Problem set: fitting a nanobody to a charged, ridged helical surface

How does a small binding domain hold a surface that is greasy in some places and charged in others, with acids and bases side by side? Hydrophobic side chains need greasy partners, and each charge needs an opposite charge nearby, because a misplaced one is repelled. The target is the MalT-like TPR region domain-containing protein from 50 kb inversion clade, and the binder is a nanobody. Every structure and every outcome below is computed, and none has been measured, so whether any of these designs binds is unknown.

Target sequence: MKSRRVAKAEMVQRKILHVMELSKGWYSLDTVIAAESLALILQAFGDTKDSKELLERCLNVRKDLLPDDHIQVCANLLHLARVAMLDCSQHKKLNVSRAKAELDMAKNHLYNSIMFGLV
Starting nanobody sequence: QVQLVESGGGSVQAGGSLRLSCAASGSTFSIKGMGWFRQAPGKEREGVAALLTRYGLTYYANSVKGRFTVSLDNAKNTVYLQMNSLKPEDTALYYCAADERFGTFPLEPKKYKYWGQGTQVTVSA

Backbone model:
């Protein structure tokens, strides 16, 4: 779910990224910074797959252009860790919900076996 | 679940124009990105133009910017590629593609799930 203000931010940032890609190419820190901004917007919407793909490309370029201990590389890795945690939380919620449903079914089967003498 | 059918290819002389069409059918409500790709013999498939259906944002390869225009007719579920000022180097098999995600790399073929069969464009000198 997106507010009008956040949806406008995504649209504008996609335009900025495309202009940067055309004018400076992907092997430019300016393009990577614009892509990272879009990735953070997508992350806020829960679009973790697209956010991760952008951040991975950003990291690859930053590692080619900057030392491994550069603050931009470290920040990029933290953004990727955050996306991975959001992804894991979504999967954990789904797994817990499924496990609860299976447990509820098992309880019902046991109850029926006790009450009605069935196996 | 989505089928794409291209039409409008053909042969023209350099400087000419063609309009490609791609009709989408099936579960078209799920489509968020559509694009045109091309492949010349012996070369890899490359992005030409793309459109995000939600925002109407368009993307163009540098080689076609200013000459090609991508557009969408929502009523017909059809995307078009207007190709003007055609050059011999535009000669290729042109494919329509669609995907269920907005896509972070609209001109990269790897991100697209659905593909048409292609339509040939030949531009003679």
């Amino acid at each position: 779910m997106k507010s009008r203000r956040v949806a406008k931010a995504e649209m504008v940032q996609r335009k900025i990224l495309h202009v940067m890609e055309l004018s400076k190419g992907w092997y430019s820190l300016d393009t990577v910074i614009a892509a990272e901004s879009l990735a953070l917007i997508l992350q806020a919407f829960g679009d973790t797959k697209d956010s991760k793909e952008l951040l991975e490309r950003c990291l690859n370029v930053r590692k080619d252009l900057l030392p491994d201990d550069h603050i931009q590389v470290c920040a990029n890795l933290l953004h990727l860790a955050r996306v991975a945690m959001l992804d894991c939380s979504q999967h954990k919620k789904l797994n817990v919900s499924r496990a609860k449903a299976e447990l509820d079914m098992a309880k019902n089967h046991l109850y029926n076996s006790i009450m009605f003498g069935l196996v | 679940q989505v089928q794409l059918v291209e039409s409008g290819g053909g042969s023209v002389q350099a400087g000419g124009s063609l309009r490609l069409s791609c009709a989408a059918s099936g579960s078209t409500f799920s489509i968020k990105g559509m694009g045109w790709f091309r492949q010349a013999p012996g070369k890899e498939r490359e992005g030409v133009a793309a459109l995000l259906t939600r925002y109407g944002l368009t993307y163009y390869a540098n080689s076609v910017k200013g000459r090609f225009t991508v557009s969408l007719d929502n009523a017909k579920n059809t995307v078009y590629l207007q190709m003007n000022s055609l050059k011999p180097e535009d000669t290729a098999l042109y494919y329509c593609a669609a995907d269920e995600r907005f896509g972070t790399f609209p001109l990269e073929p790897k991100k697209y799930k659905y593909w048409g069969q292609g339509t040939q464009v030949t531009v003679s000198a």

Residues are numbered sequentially along each chain, not by an antibody scheme. On the target, the site mixes bases (R14, K15, K49, R57), acids (E10, D50, E53) and hydrophobic residues (M11, L22, W26, L54). The binder meets it mainly with CDR2 and CDR3. Each step below changes the best design so far.

Step 1. Binder residue L57 lies in CDR2. What does L57I do, swapping one greasy side chain for another of similar size?
Prediction: L57I is inferior by the score, so L57 stays. The leucine lies against target M11, R14 and K15. The model of the variant is too uncertain to show what the isoleucine touches. Size and polarity hardly change, so perhaps the shape of the side chain matters here.

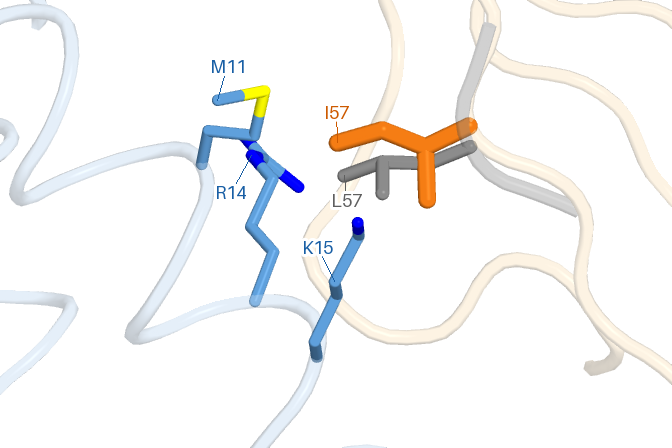
Close-up of L57I, with the old side chain in gray, the new one in orange and target residues M11, R14 and K15 in blue. Throughout, dashed lines are the polar contacts of just the one model drawn; the text goes by what most predictions agree on, which may be fewer bonds.

Step 2. Three CDR3 residues change together: T104K/F105N/E108Y. How does the complex respond?
Prediction: the trio is predicted to destabilize the complex and is dropped. Before the change, T104 touches target D50 and L54, F105 sits among W26, E53, L54 and R57, and E108 forms a salt bridge with R57. The variant has no reliable placement. Losing an aromatic ring and a negative charge together is a likely cause, but the step cannot say which mutation matters most.

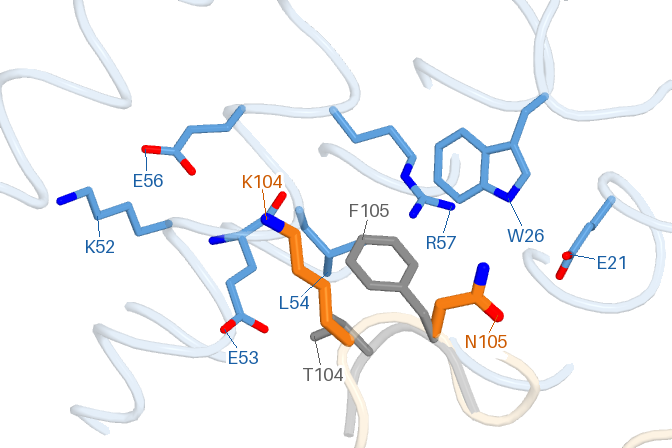
Close-up of T104K and F105N laid onto the earlier design's pose, with target residues E21, W26, K52, E53, L54, E56 and R57.

Step 3. R101 is a CDR3 arginine. What follows from R101W, which trades a positive charge for a large aromatic ring?
Prediction: the calculation disfavors R101W, and the arginine is kept. R101 forms salt bridges with target D50 and E53 and also lies along K49. Tryptophan cannot pair with those acids, which probably contributes to the loss, though its own contacts cannot be read with confidence.

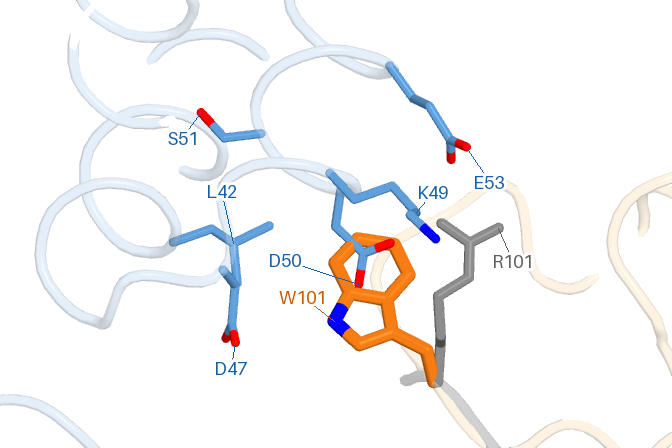
Close-up of R101W laid onto the earlier design's pose, with target residues L42, D47, K49, D50, S51 and E53.

Step 4. L52 is in CDR2. What happens with L52E, which puts an acid in place of a greasy residue?
Prediction: L52E is superior by the score and is carried forward. The contacts do not explain why. L52 rests against target R14, while E52 keeps no lasting contact with the target. Elsewhere, binder R54 now lies near R14 and R101 near K49, both pairings of positive with positive that should not help in themselves.

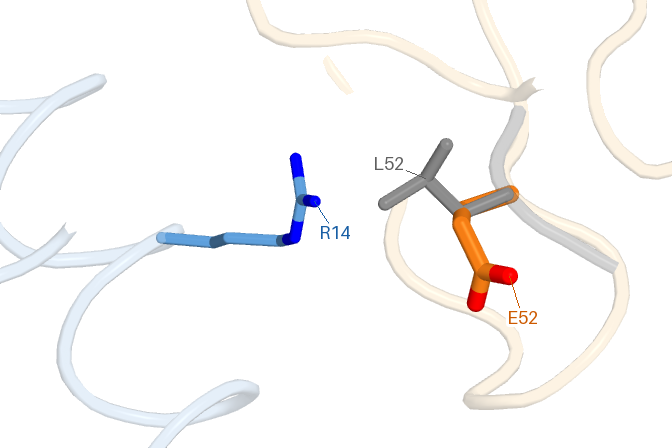
Close-up of L52E, with target residue R14.

Step 5. E108 is an acid in CDR3. What does E108G do, removing the side chain altogether?
Prediction: a large predicted loss, so E108 remains. The glutamate forms a salt bridge with target R57, and glycine has no charge with which to replace it. That missing partner is the likeliest reason, although the variant's model is too unsure to show what the loop does instead.

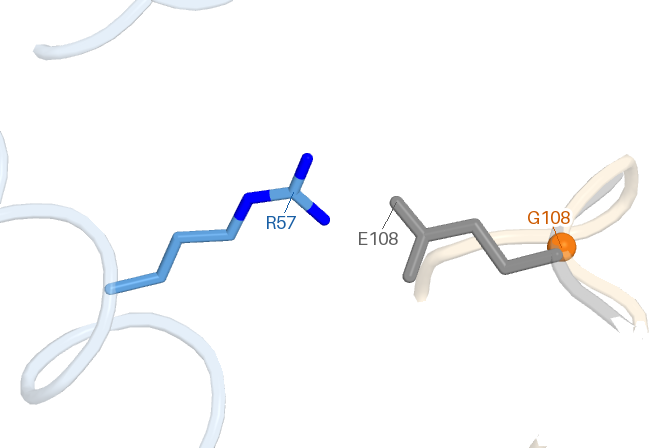
Close-up of E108G, with target residue R57.

Step 6. Y55 is a CDR2 tyrosine. How does Y55R fare, with a long, positively charged side chain in place of the ring?
Prediction: the predicted effect is strongly negative, and Y55 is retained. The tyrosine covers target A7, E10 and M11 and hydrogen-bonds to E10. An arginine might be expected to pair with E10, yet no dependable arrangement emerges. The loss of the aromatic ring probably costs more than the new charge returns.

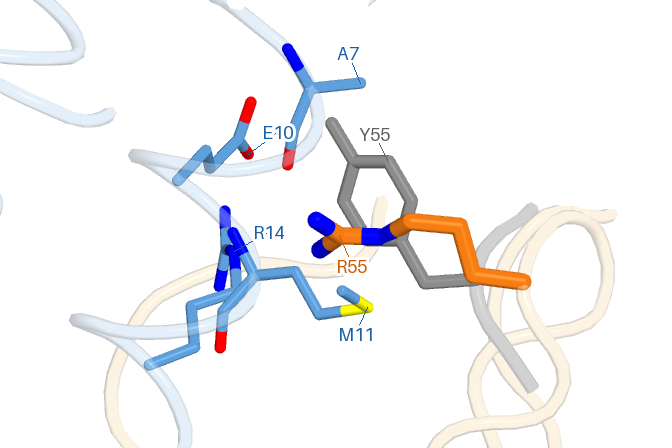
Close-up of Y55R laid onto the earlier design's pose, with target residues A7, E10, M11 and R14.

Step 7. L107 belongs to CDR3. What is the effect of L107S, a change from greasy to small and polar?
Prediction: L107S is far inferior by the score and is not kept. The contacts offer little explanation, since L107 only grazes target H18. The model of the variant is unreliable too, so the cause stays open.

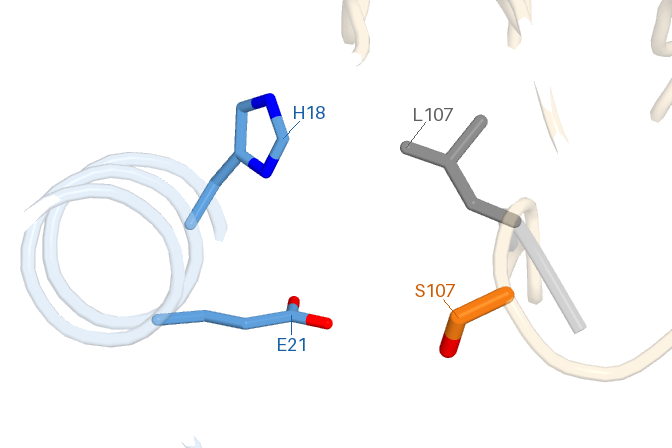
Close-up of L107S laid onto the earlier design's pose, with target residues H18 and E21.

Step 8. Two neighbors in CDR3 change together: F102S/G103M. What does the pair do?
Prediction: the pair is predicted to stabilize the complex, and both mutations are carried forward. F102 lies against target R14, whereas S102 hydrogen-bonds to R14 and D50 through its side chain and to D50 through its backbone. M103 keeps the backbone hydrogen bond to R14 that G103 made. A small polar residue plausibly suits this charged spot, but the two mutations are not separated. There are costs as well: R101 leaves K49, and E108 and K111 come near target residues of their own charge, E21 and R57.

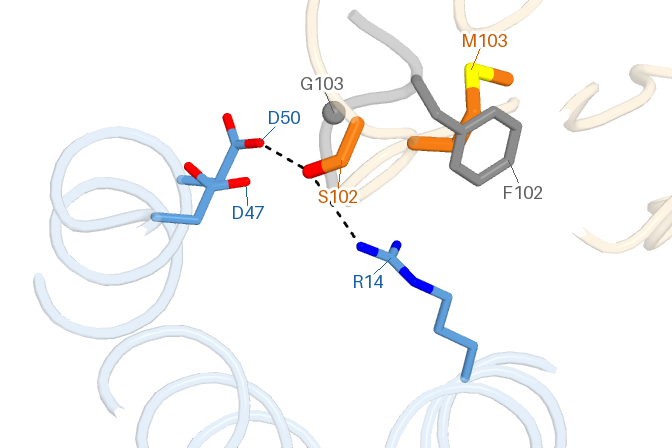
Close-up of F102S and G103M, with target residues R14, D47 and D50.

Step 9. Position 55 again, still a tyrosine: what does Y55G do?
Prediction: the calculation strongly disfavors Y55G, and the tyrosine stays. Y55 contacts target E10 and M11 and hydrogen-bonds to E10. Glycine has no side chain to do either, which likely accounts for the loss, and the variant has no trustworthy placement.

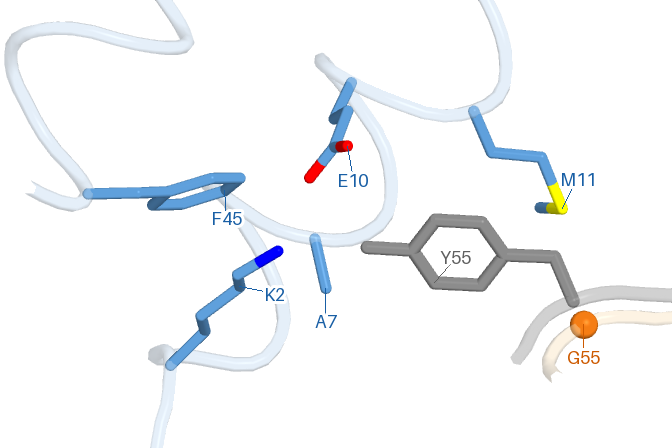
Close-up of Y55G laid onto the earlier design's pose, with target residues K2, A7, E10, M11 and F45.

Step 10. What if the ring at position 55 stays and only its hydroxyl goes, as in Y55F?
Prediction: a predicted gain, and F55 joins the best design so far. The hydrogen bond to target E10 disappears, while the ring now covers A7 as well as E10 and M11. This suggests that the greasy ring matters more here than the polar group. R101 also returns to the neighborhood of K49, a like-charge approach that should not help.

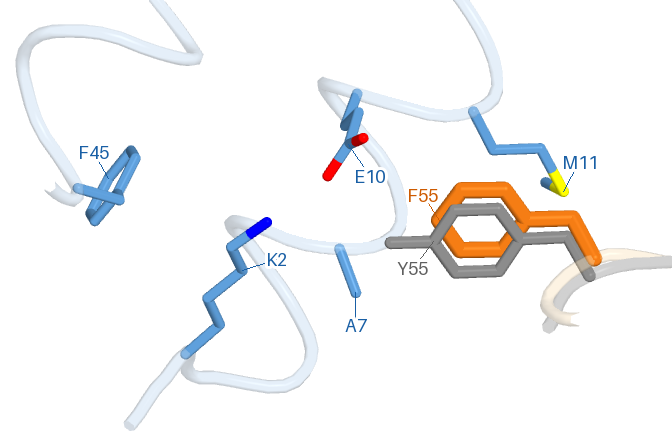
Close-up of Y55F, with target residues K2, A7, E10, M11 and F45.

Step 11. T104 is in CDR3. Does T104V, similar in size but without the hydroxyl, change anything?
Prediction: essentially no change by the score, so T104 is kept. The threonine touches target L54, and the valine touches both L54 and D50. Since the two side chains are so alike in size, a near tie is unsurprising.

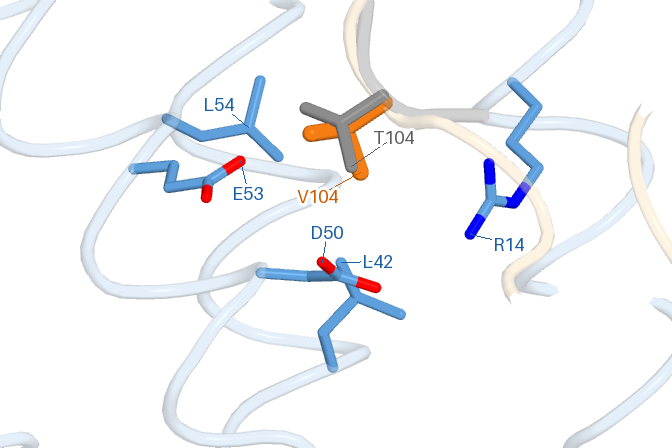
Close-up of T104V, with target residues R14, L42, D50, E53 and L54.

Step 12. F105 is a CDR3 phenylalanine. Can a smaller greasy residue replace it, as in F105L?
Prediction: F105L is inferior by the score, and F105 stays. The phenylalanine meets target W26, E53, L54 and R57, while the leucine meets only W26 and R57. The smaller, non-aromatic side chain probably fills the site less well. A new salt bridge from K111 to E53 does not make up the difference.

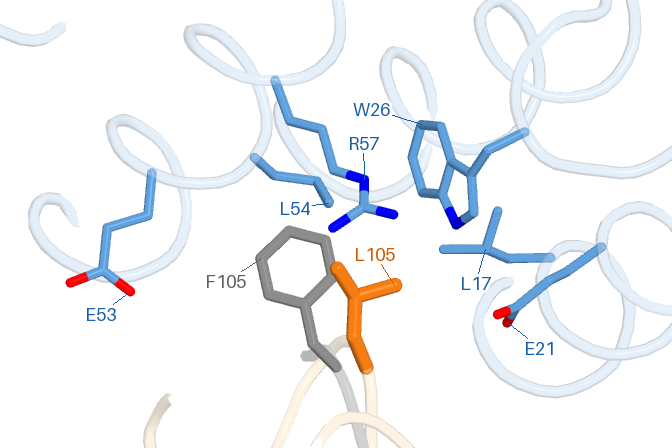
Close-up of F105L, with target residues L17, E21, W26, E53, L54 and R57.

Step 13. Three mutations span both loops: F55K/Y59H/T104H. What is their joint effect?
Prediction: the trio is predicted to destabilize the complex badly, and none of it is kept. F55 covers target A7, E10 and M11, Y59 lies against H18, and T104 touches L54. The new contacts cannot be read reliably. Replacing the ring at 55 with a charge is a plausible contributor, but the blame cannot be divided among the three.

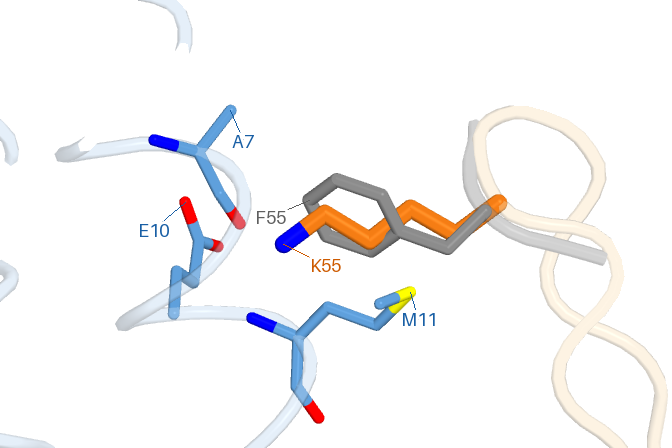
Close-up of F55K laid onto the earlier design's pose, with target residues A7, E10 and M11.

Step 14. E52 in CDR2 can be turned back to its original residue. What does E52L do in the present design?
Prediction: a large predicted loss, so E52 stays. The contacts again fail to explain it. L52 regains target R14, K111 gains a salt bridge with E53, and R54 moves away from R14, all of which look harmless or helpful. The one visible cost is that F55 no longer reaches A7.

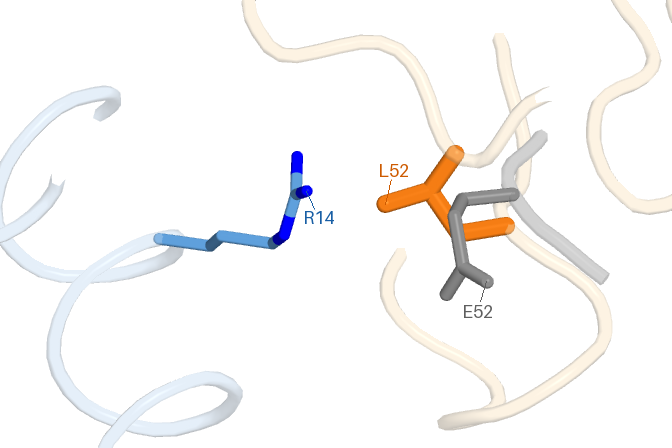
Close-up of E52L, with target residue R14.

Step 15. One mutation in each loop: L57G/S102T. How does this pair score?
Prediction: the pair is far inferior by the score and is rejected. L57 lies against target M11, R14 and K15, and glycine gives up that greasy side chain, a likely part of the damage. S102 has only a marginal contact with D50 at this stage. With no dependable model of the variant, the share due to S102T is unknown.

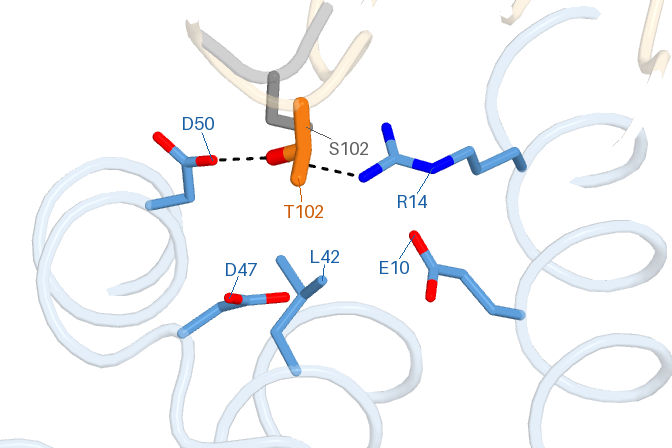
Close-up of S102T, with target residues E10, R14, L42, D47 and D50.

Step 16. T58 sits at the edge of CDR2. What does T58E do, adding a negative charge?
Prediction: the predicted effect is negative, and T58 is kept. Both the threonine and the glutamate make only slight contact with target H18. The visible difference lies elsewhere, where F55 loses A7, and that is too little to explain the result firmly.

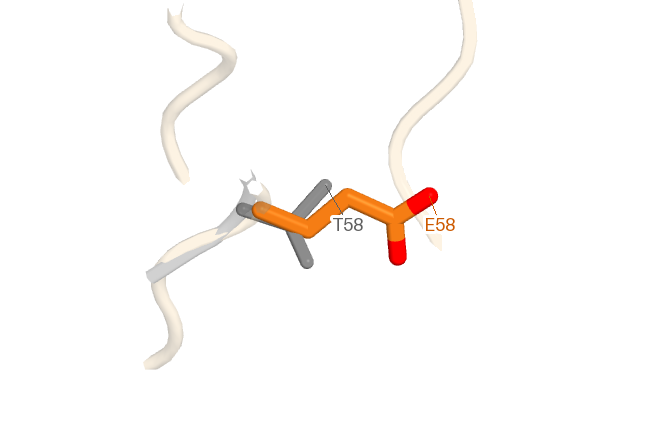
Close-up of T58E, where no target residue is close enough to be drawn.

Step 17. Position 104 once more: what does T104S do, trimming the side chain but keeping its hydroxyl?
Prediction: the score barely moves, and T104 stays. Serine keeps the contact with target L54 and adds a hydrogen bond to R14. That extra bond brings no clear predicted benefit, perhaps because the smaller side chain offers less surface.

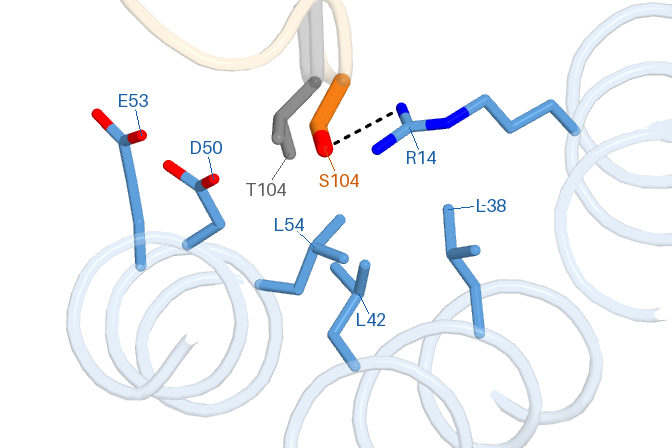
Close-up of T104S, with target residues R14, L38, L42, D50, E53 and L54.

Step 18. Three mutations come together: E52L/T104N/K113D. What is the result?
Prediction: the trio is favored by the calculation, and all three mutations are carried forward. N104 hydrogen-bonds to target R14 and E53 and to the backbone of D50, and it touches D50 and L54, where T104 touched only L54. A polar amide plausibly suits this mixed-charge spot. L52 just reaches R14, and position 113 has no lasting contact before or after. M103 gains contact with R14 and a backbone hydrogen bond to D50. E52L alone scored far worse, so its value seems to depend on its company, and the gain cannot be assigned to any one mutation.

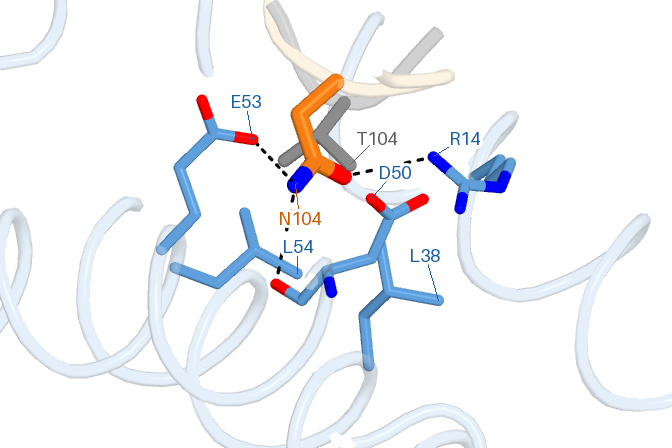
Close-up of T104N, with target residues R14, L38, D50, E53 and L54.

This is the overall best design, predicted to be far better than the start. It differs from the start by Y55F, F102S, G103M, T104N and K113D, since position 52 is leucine again.
Final nanobody sequence: QVQLVESGGGSVQAGGSLRLSCAASGSTFSIKGMGWFRQAPGKEREGVAALLTRFGLTYYANSVKGRFTVSLDNAKNTVYLQMNSLKPEDTALYYCAADERSMNFPLEPKKYDYWGQGTQVTVSA

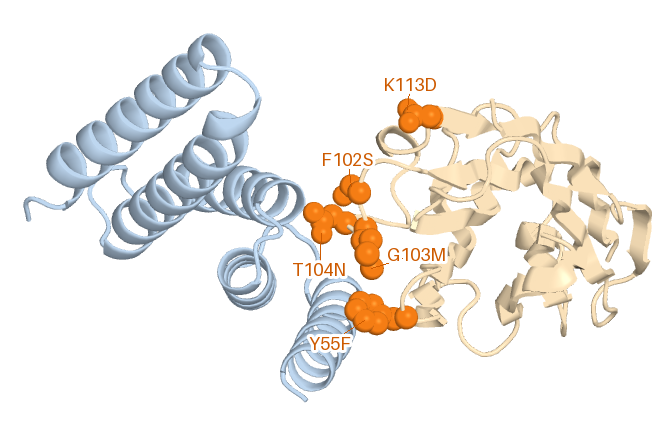
The whole final complex, with the target in pale blue, the binder in pale orange and the side chains that differ from the start as orange spheres.

What does this target want from a binder? The predictions favor an aromatic, greasy residue at 55, over target A7, E10 and M11: phenylalanine beats tyrosine, while arginine and glycine fail badly, as does lysine in company. At 57 they favor leucine against M11, R14 and K15. Isoleucine scores worse, and glycine fails as part of a pair. At 105 they favor phenylalanine among W26, E53, L54 and R57, since leucine falls short.

Charge must be placed with equal care. An acid at 108 pairs with R57, and removing it is costly. Arginine at 101 scores better than tryptophan, although in the final model it holds K49 only through its backbone. At 102 to 104, beside R14, D50 and E53, small or polar residues look suitable. Serine at 102 and asparagine at 104 belong to favored combinations, so their separate worth is unproven, and valine or serine at 104 makes little difference.

Some advice rests on outcomes that the contacts do not explain: keep leucine at 107, avoid glutamate at 58, and judge position 52 only together with its neighbors. Y59, Y60 and N62 also contact H18 and L22 in the final model, but no step tests any of them alone. Above all, the predictions warn against giving up the ring at 55, the leucine at 57 or the acid at 108.